# Side-chain recognition between a minibinder and acyl carrier protein

Acyl carrier protein is a small helical protein that ferries growing acyl chains between biosynthetic enzymes. The site considered here combines a helical surface of nonpolar and charged side chains with the loops beside it.

Target sequence: MVDEVRNLFIEVYKLDAECDQIATDEPLFGLSSRFGLDSMDTLRFIAVLHERYGLDIGSTNTDSFRTLDKICETLEADRKSANEGG

Starting minibinder, 94 residues: MKAYKILLFKLLKNHPRLQAEIARFLIESFELVDQIKDPKLKMKADMVIGRFAMRATGLAKRYVHSSKIRRYVLDLMKETEKELRALVEKDKNN

A model of the two together, with the target as the first chain:
Amino acid sequence: MVDEVRNLFIEVYKLDAECDQIATDEPLFGLSSRFGLDSMDTLRFIAVLHERYGLDIGSTNTDSFRTLDKICETLEADRKSANEGG
Amino acid sequence: MKAYKILLFKLLKNHPRLQAEIARFLIESFELVDQIKDPKLKMKADMVIGRFAMRATGLAKRYVHSSKIRRYVLDLMKETEKELRALVEKDKNN
Repeated sequence: MVDEVRNLFIEVYKLDAECDQIATDEPLFGLSSRFGLDSMDTLRFIAVLHERYGLDIGSTNTDSFRTLDKICETLEADRKSANEGG
Repeated sequence: MKAYKILLFKLLKNHPRLQAEIARFLIESFELVDQIKDPKLKMKADMVIGRFAMRATGLAKRYVHSSKIRRYVLDLMKETEKELRALVEKDKNN
């Protein structure tokens, strides 16, 4: 899952090959992000994750999207909450 | 500012159709911004989307229990799309 989310992040923001190794614990958005992505970029990715994975955004918080690790934890928790063979 | 990223969707947790419409609209809106090559126009377009998120959050805070909330947000989407498309056209004429 983390590789899919990493590739999706790279695709959405059109990151080049030098960014293809994104650490799973590095910040993706905000002032501490090396990608120059702000809170509007976070909103874009949240909408993409909702559409791609059916993420229930209403059950998330602002830290749910800070890193690849947090995003994957959020998606795994959301899948467990859905709790049926879909 | 950061609160608007998720707060809009949290306020509308009992409106899943509207949440889906907002998410699809945001994706389409950012695709319009991607078409803009002039960085000044691109920054204006980003600000237009940010204003949409802020205004939609305000509507949700005031009207989440009203049967009119979906209409208000959809009308705001139409207004926002017109602004974004105008910026795209302006960029093409540069």

At the outset, binder helix 1 lies against target I46 and the loop from I57 to T62. Helix 2 covers target L43, R44, A47 and their neighbours, while helix 3 reaches target M40. All structures and binding effects described here are predicted, not measured. Each round alters the best design so far, the incumbent, and is judged against it.

## Round 1: R24->Q

The swap R24->Q in binder helix 2 ranks worse. The arginine only grazes target E51, and the variant cannot be placed reliably. Losing a positive charge near that carboxylate may be the cost.

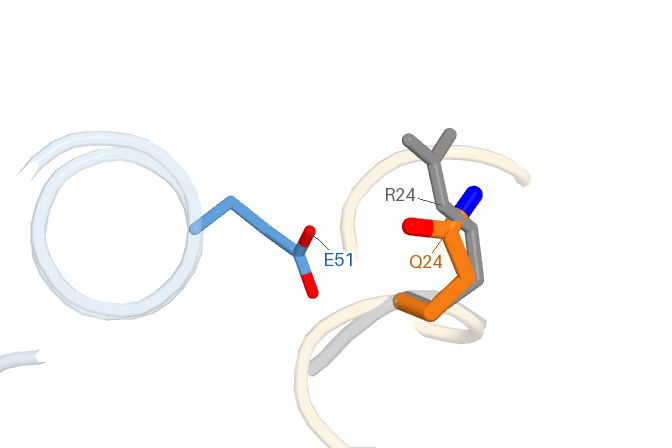
R24->Q near target E51, with the old side chain gray, the new one orange and target residues blue. The close-ups each come from a single predicted structure, whose polar contacts are dashed; only those that persist from model to model count as bonds in the text.

## Round 2: D34->R and A53->Y

Together, D34->R in helix 2 and A53->Y in helix 3 are expected to hurt. In the incumbent, D34 forms a salt bridge with target R44, and A53 brushes target L43. The variant has no dependable pose, so charge repulsion and crowding both remain possible explanations.

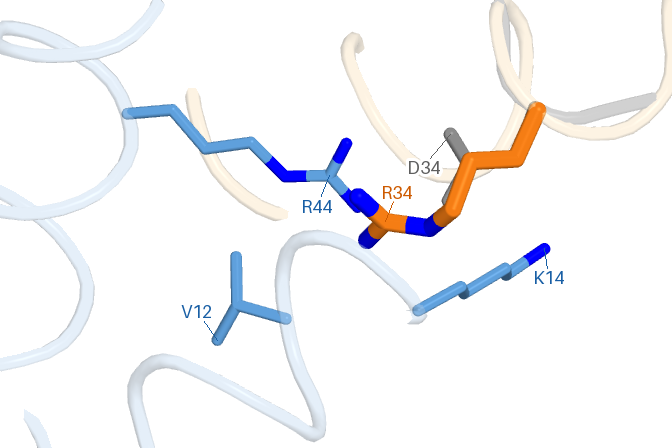
D34->R, overlaid on the earlier design's pose, with target V12, K14 and R44.

## Round 3: F9->I

F9->I in helix 1 is predicted to be tolerated, ranking about level, and the incumbent stays. Phenylalanine rests on target I57, whereas isoleucine meets G58 and T60. Binder K5 gains target T62, but binder I6 and K10 lose some loop contacts, suggesting a roughly even trade.

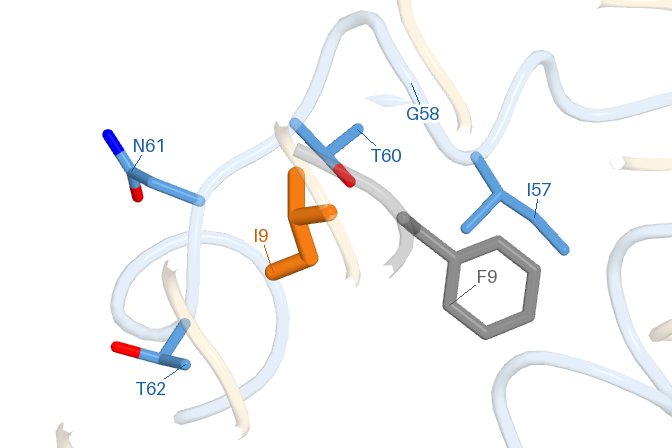
F9->I, with the old binder laid onto the new pose, beside target I57, G58, T60, N61 and T62.

## Round 4: F30->Y

With F30->Y in helix 2, the modelled interaction gets weaker. The original ring lies against target M40 and R44. An added hydroxyl may be awkward to bury there, though the variant's placement is too uncertain to tell.

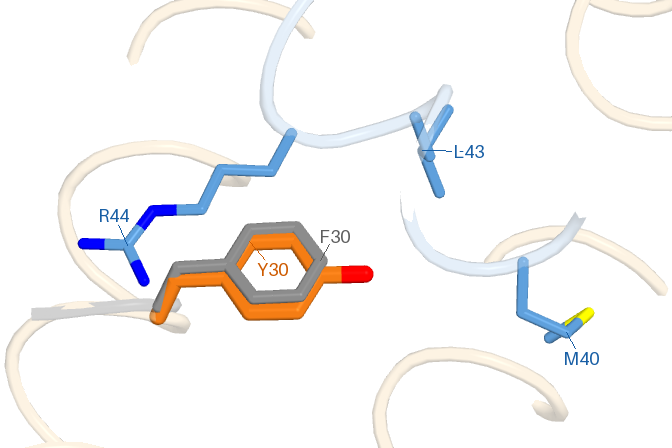
F30->Y beside target M40, L43 and R44.

## Round 5: A23->K and F30->Q

The helix 2 swaps A23->K and F30->Q bring a predicted loss. Beforehand, A23 nestles against target A47 and H50, and F30 against M40 and R44; afterwards, no reliable pose emerges. Both swaps make a nonpolar contact residue polar, and either could be responsible.

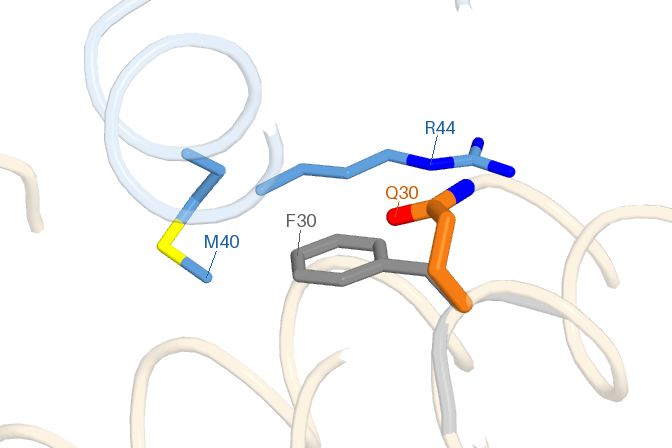
F30->Q, overlaid on the earlier design's pose, with target M40 and R44.

## Round 6: D46->K

D46->K in helix 3 ranks far better and is carried forward. The aspartate hardly reaches target M40, while the lysine forms salt bridges with target D38 and D41. Reversing the charge probably turns repulsion from this acidic patch into attraction. Elsewhere, binder K5 trades packing against target S39 for a hydrogen bond to its backbone.

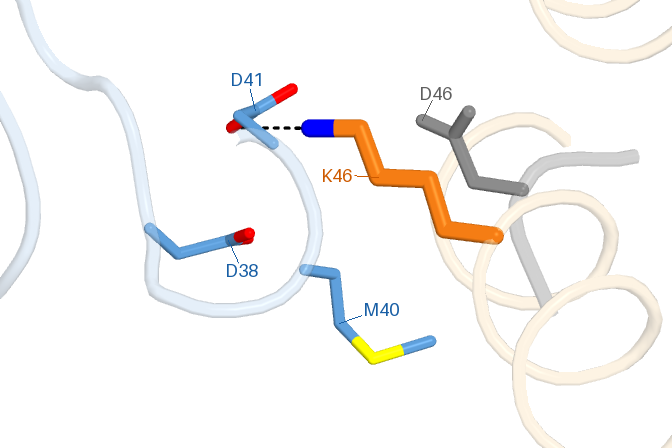
D46->K beside target D38, M40 and D41.

## Round 7: K2->V and A53->V

Combining K2->V in helix 1 with A53->V in helix 3 is expected to help, and both join the incumbent. K2 only skims target S39 and T62, whereas V2 settles against T42, I46 and T62. Binder position 53 stays at the fringe of target L43. The contacts suggest improved nonpolar packing at position 2, but neither swap is tested alone.

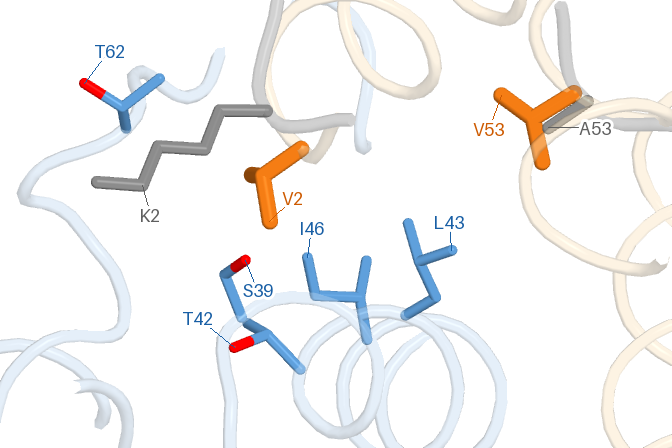
K2->V and A53->V with target S39, T42, L43, I46 and T62.

## Round 8: A23->N and F30->Q

A23->N with F30->Q in helix 2 is predicted to be severely damaging. The incumbent's A23 touches target A47 and H50, and its F30 now covers L43 and R44. The variant yields no trustworthy pose. Polar amides plausibly suit these close contacts poorly, though their separate effects are unknown.

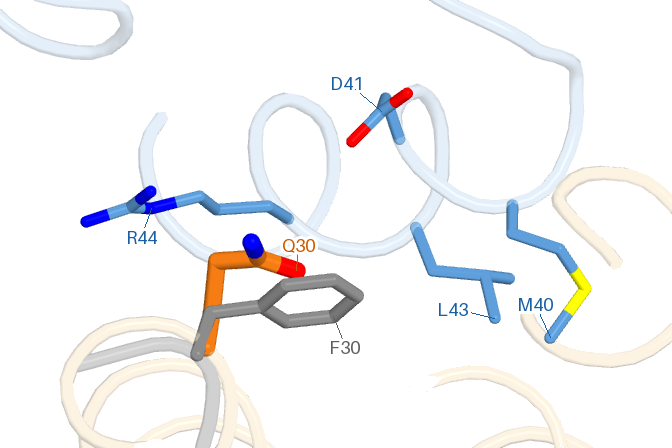
F30->Q, overlaid on the earlier design's pose, with target M40, D41, L43 and R44.

## Round 9: F9->E

F9->E in helix 1 produces a large predicted loss. The ring lies against target H50 and I57, but glutamate meets only G58. The binder shifts, and its V2 leaves target T42, I46 and T62. A carboxylate is costly to remove from water, which probably makes it a poor partner for I57.

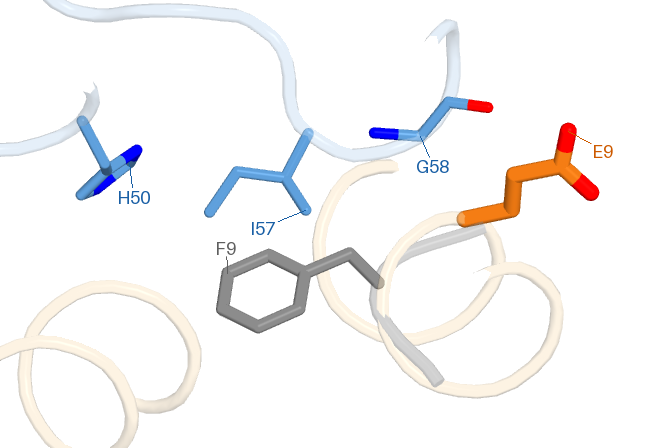
F9->E beside target H50, I57 and G58.

## Round 10: F30->Y

Applied to the present incumbent, F30->Y ranks worse. Tyrosine retains the contacts with target L43 and R44 and adds a hydrogen bond to the backbone of M40, while binder M1 loses touch with that residue. The new bond may not repay the cost of accommodating the hydroxyl.

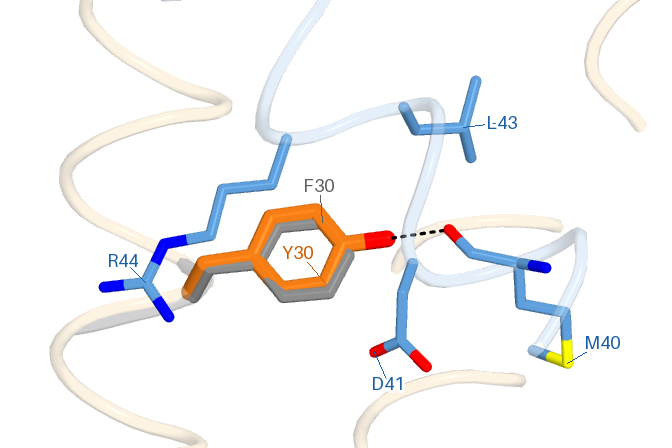
F30->Y beside target M40, D41, L43 and R44.

## Round 11: F9->Y

F9->Y leaves the modelled interaction about the same and is not adopted. Either ring rests on target H50 and I57. Unlike binder position 30, this position seems to accommodate a hydroxyl.

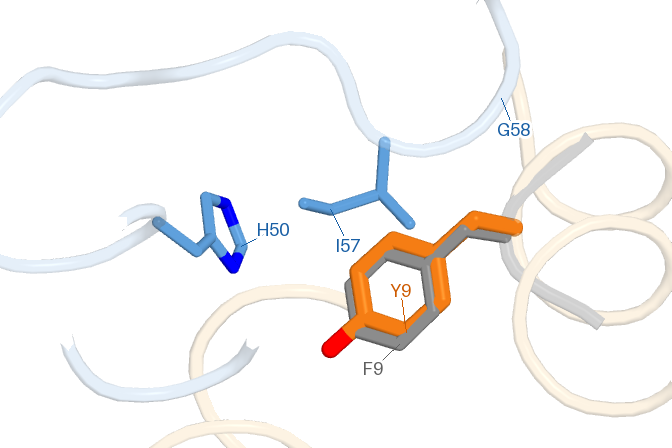
F9->Y beside target H50, I57 and G58.

## Round 12: I27->F

After I27->F in helix 2, the modelled interaction gets much weaker. Isoleucine fits against target A47, V48 and E51; phenylalanine loses A47, and the pose moves. New contacts form elsewhere, but binder M1 leaves target M40 and L43, and binder V2 leaves I46. The ring appears too bulky for this spot.

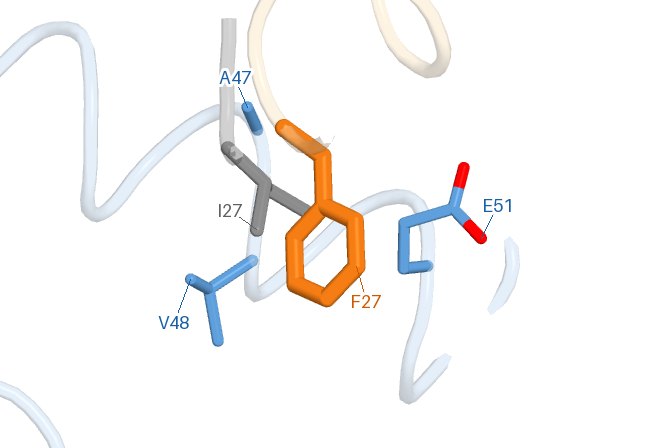
I27->F beside target A47, V48 and E51.

## Round 13: K10->Q and Q19->H

The pairing of K10->Q in helix 1 and Q19->H in helix 2 is expected to hurt. Q10 preserves contact with target G58 and hydrogen-bonds to the T60 backbone, while binder position 19 moves from grazing target H50 to touching I57. Binder M1 and V2 lose contacts, which may outweigh these additions. Neither swap can be singled out.

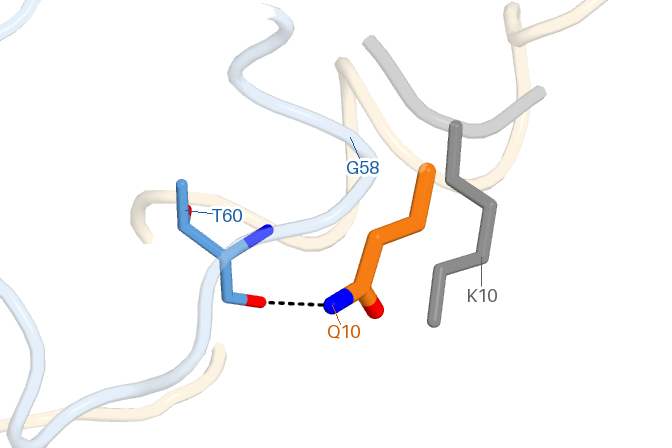
K10->Q beside target G58 and T60.

## Round 14: K10->H and E31->Y

K10->H in helix 1 with E31->Y in helix 2 ranks far worse. Histidine stays against target G58 and adds hydrogen bonds to the G58 and T60 backbones. E31 just reaches target R44, whereas Y31 finds no lasting partner. Binder M1 and V2 again lose contacts, a possible cause that cannot be traced to either swap.

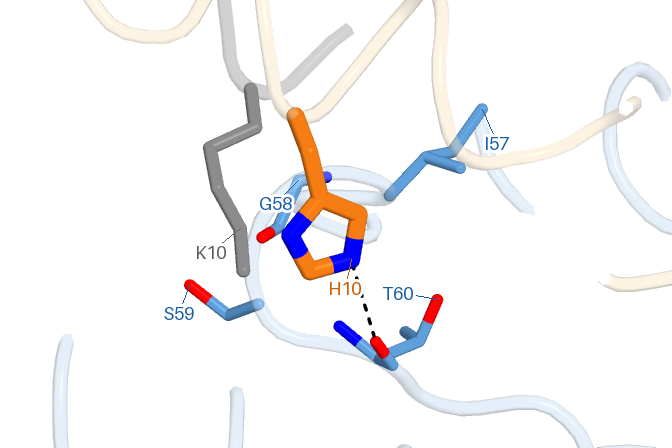
K10->H beside target I57, G58, S59 and T60.

## Round 15: I27->V

I27->V is predicted to be damaging. The shorter side chain keeps target A47 and V48 but no longer reaches E51, and binder M1 and V2 lose some packing. Taken with the phenylalanine result, this suggests that position 27 is sensitive to size in both directions.

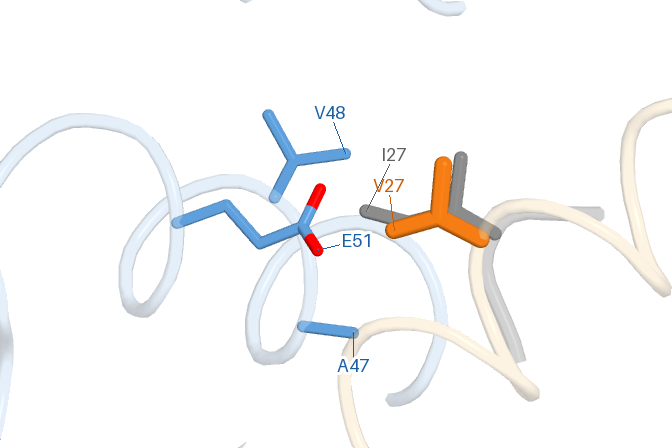
I27->V beside target A47, V48 and E51.

## Round 16: K5->L

K5->L in helix 1 gives a large predicted gain and enters the incumbent. Both side chains lie against target L43 and I46, though leucine gives up lysine's hydrogen bond to the L43 backbone. It probably covers this nonpolar patch without the penalty of burying a charge. Binder K10 also gains a hydrogen bond to the target G58 backbone.

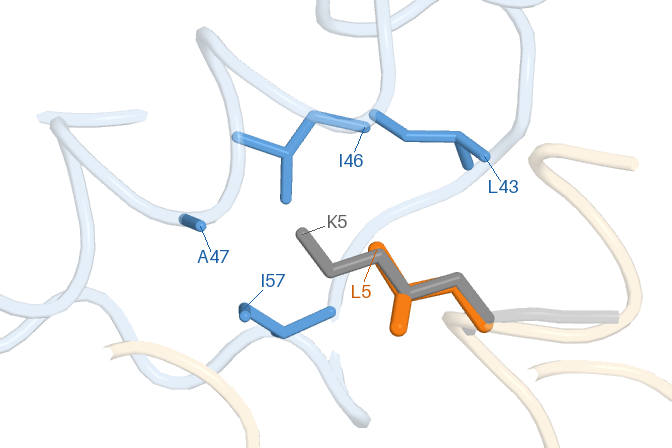
K5->L beside target L43, I46, A47 and I57.

## Round 17: Q19->N

Q19->N in helix 2 ranks about the same, so the incumbent stands. Both amides merely brush target H50, consistent with a peripheral role. Binder F9 loses its contact with H50 at no evident cost.

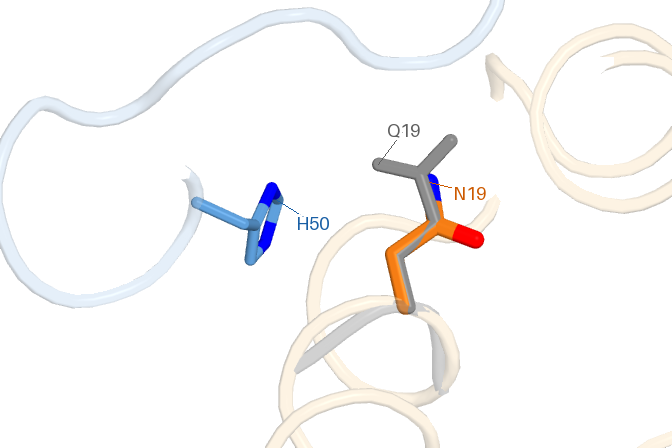
Q19->N beside target H50.

## Round 18: R24->K

R24->K in helix 2 is predicted to be tolerated, with essentially no change, and is not kept. Arginine now forms a salt bridge with target E51, which lysine only grazes. Since glutamine ranks worse in an earlier background, positive charge may matter more here than the exact bridge.

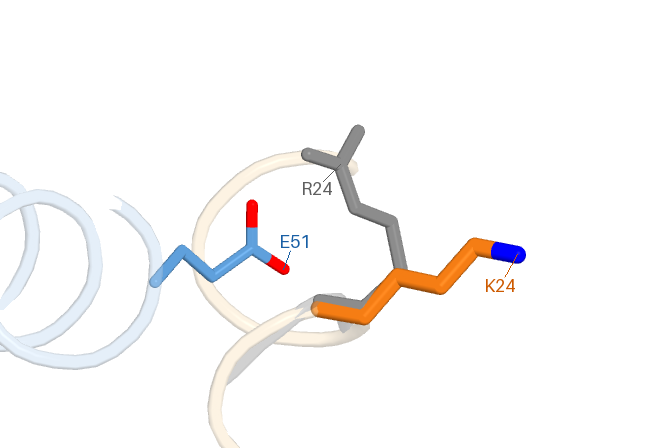
R24->K beside target E51.

## The resulting design

The overall best design carries K2->V, K5->L, D46->K and A53->V. It ranks far better than the start, and its interface is predicted with confidence.

Final sequence: MVAYLILLFKLLKNHPRLQAEIARFLIESFELVDQIKDPKLKMKAKMVIGRFVMRATGLAKRYVHSSKIRRYVLDLMKETEKELRALVEKDKNN

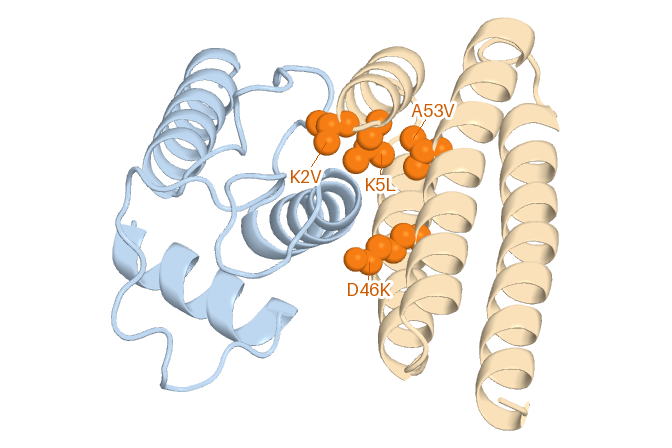
The final complex, with the target pale blue, the binder pale orange and side chains that differ from the start as orange spheres.

## What this target wants from a binder

The predictions favor a nonpolar centre. On binder helix 1, this means leucine at position 5 against target L43 and I46, valine at 2 (favored jointly with V53), I6 along the target loop, and a sizeable uncharged residue at 9, where F, Y and I perform similarly. On helix 2, they favor A23 against target A47 and H50, isoleucine at 27 over A47 and V48, and phenylalanine at 30 over L43 and R44.

Around that centre, they favor complementary charges, most clearly binder K46 opposite target D38 and D41. A positive residue at 24 faces target E51, and binder D34 pairs with target K14 and R44.

They disfavor lysine at binder position 5, acids at 9 and 46, a larger or smaller residue at 27, tyrosine at 30, and paired polar swaps at 23 and 30. Extra hydrogen bonds to the target backbone are not, by themselves, expected to make up for lost nonpolar packing.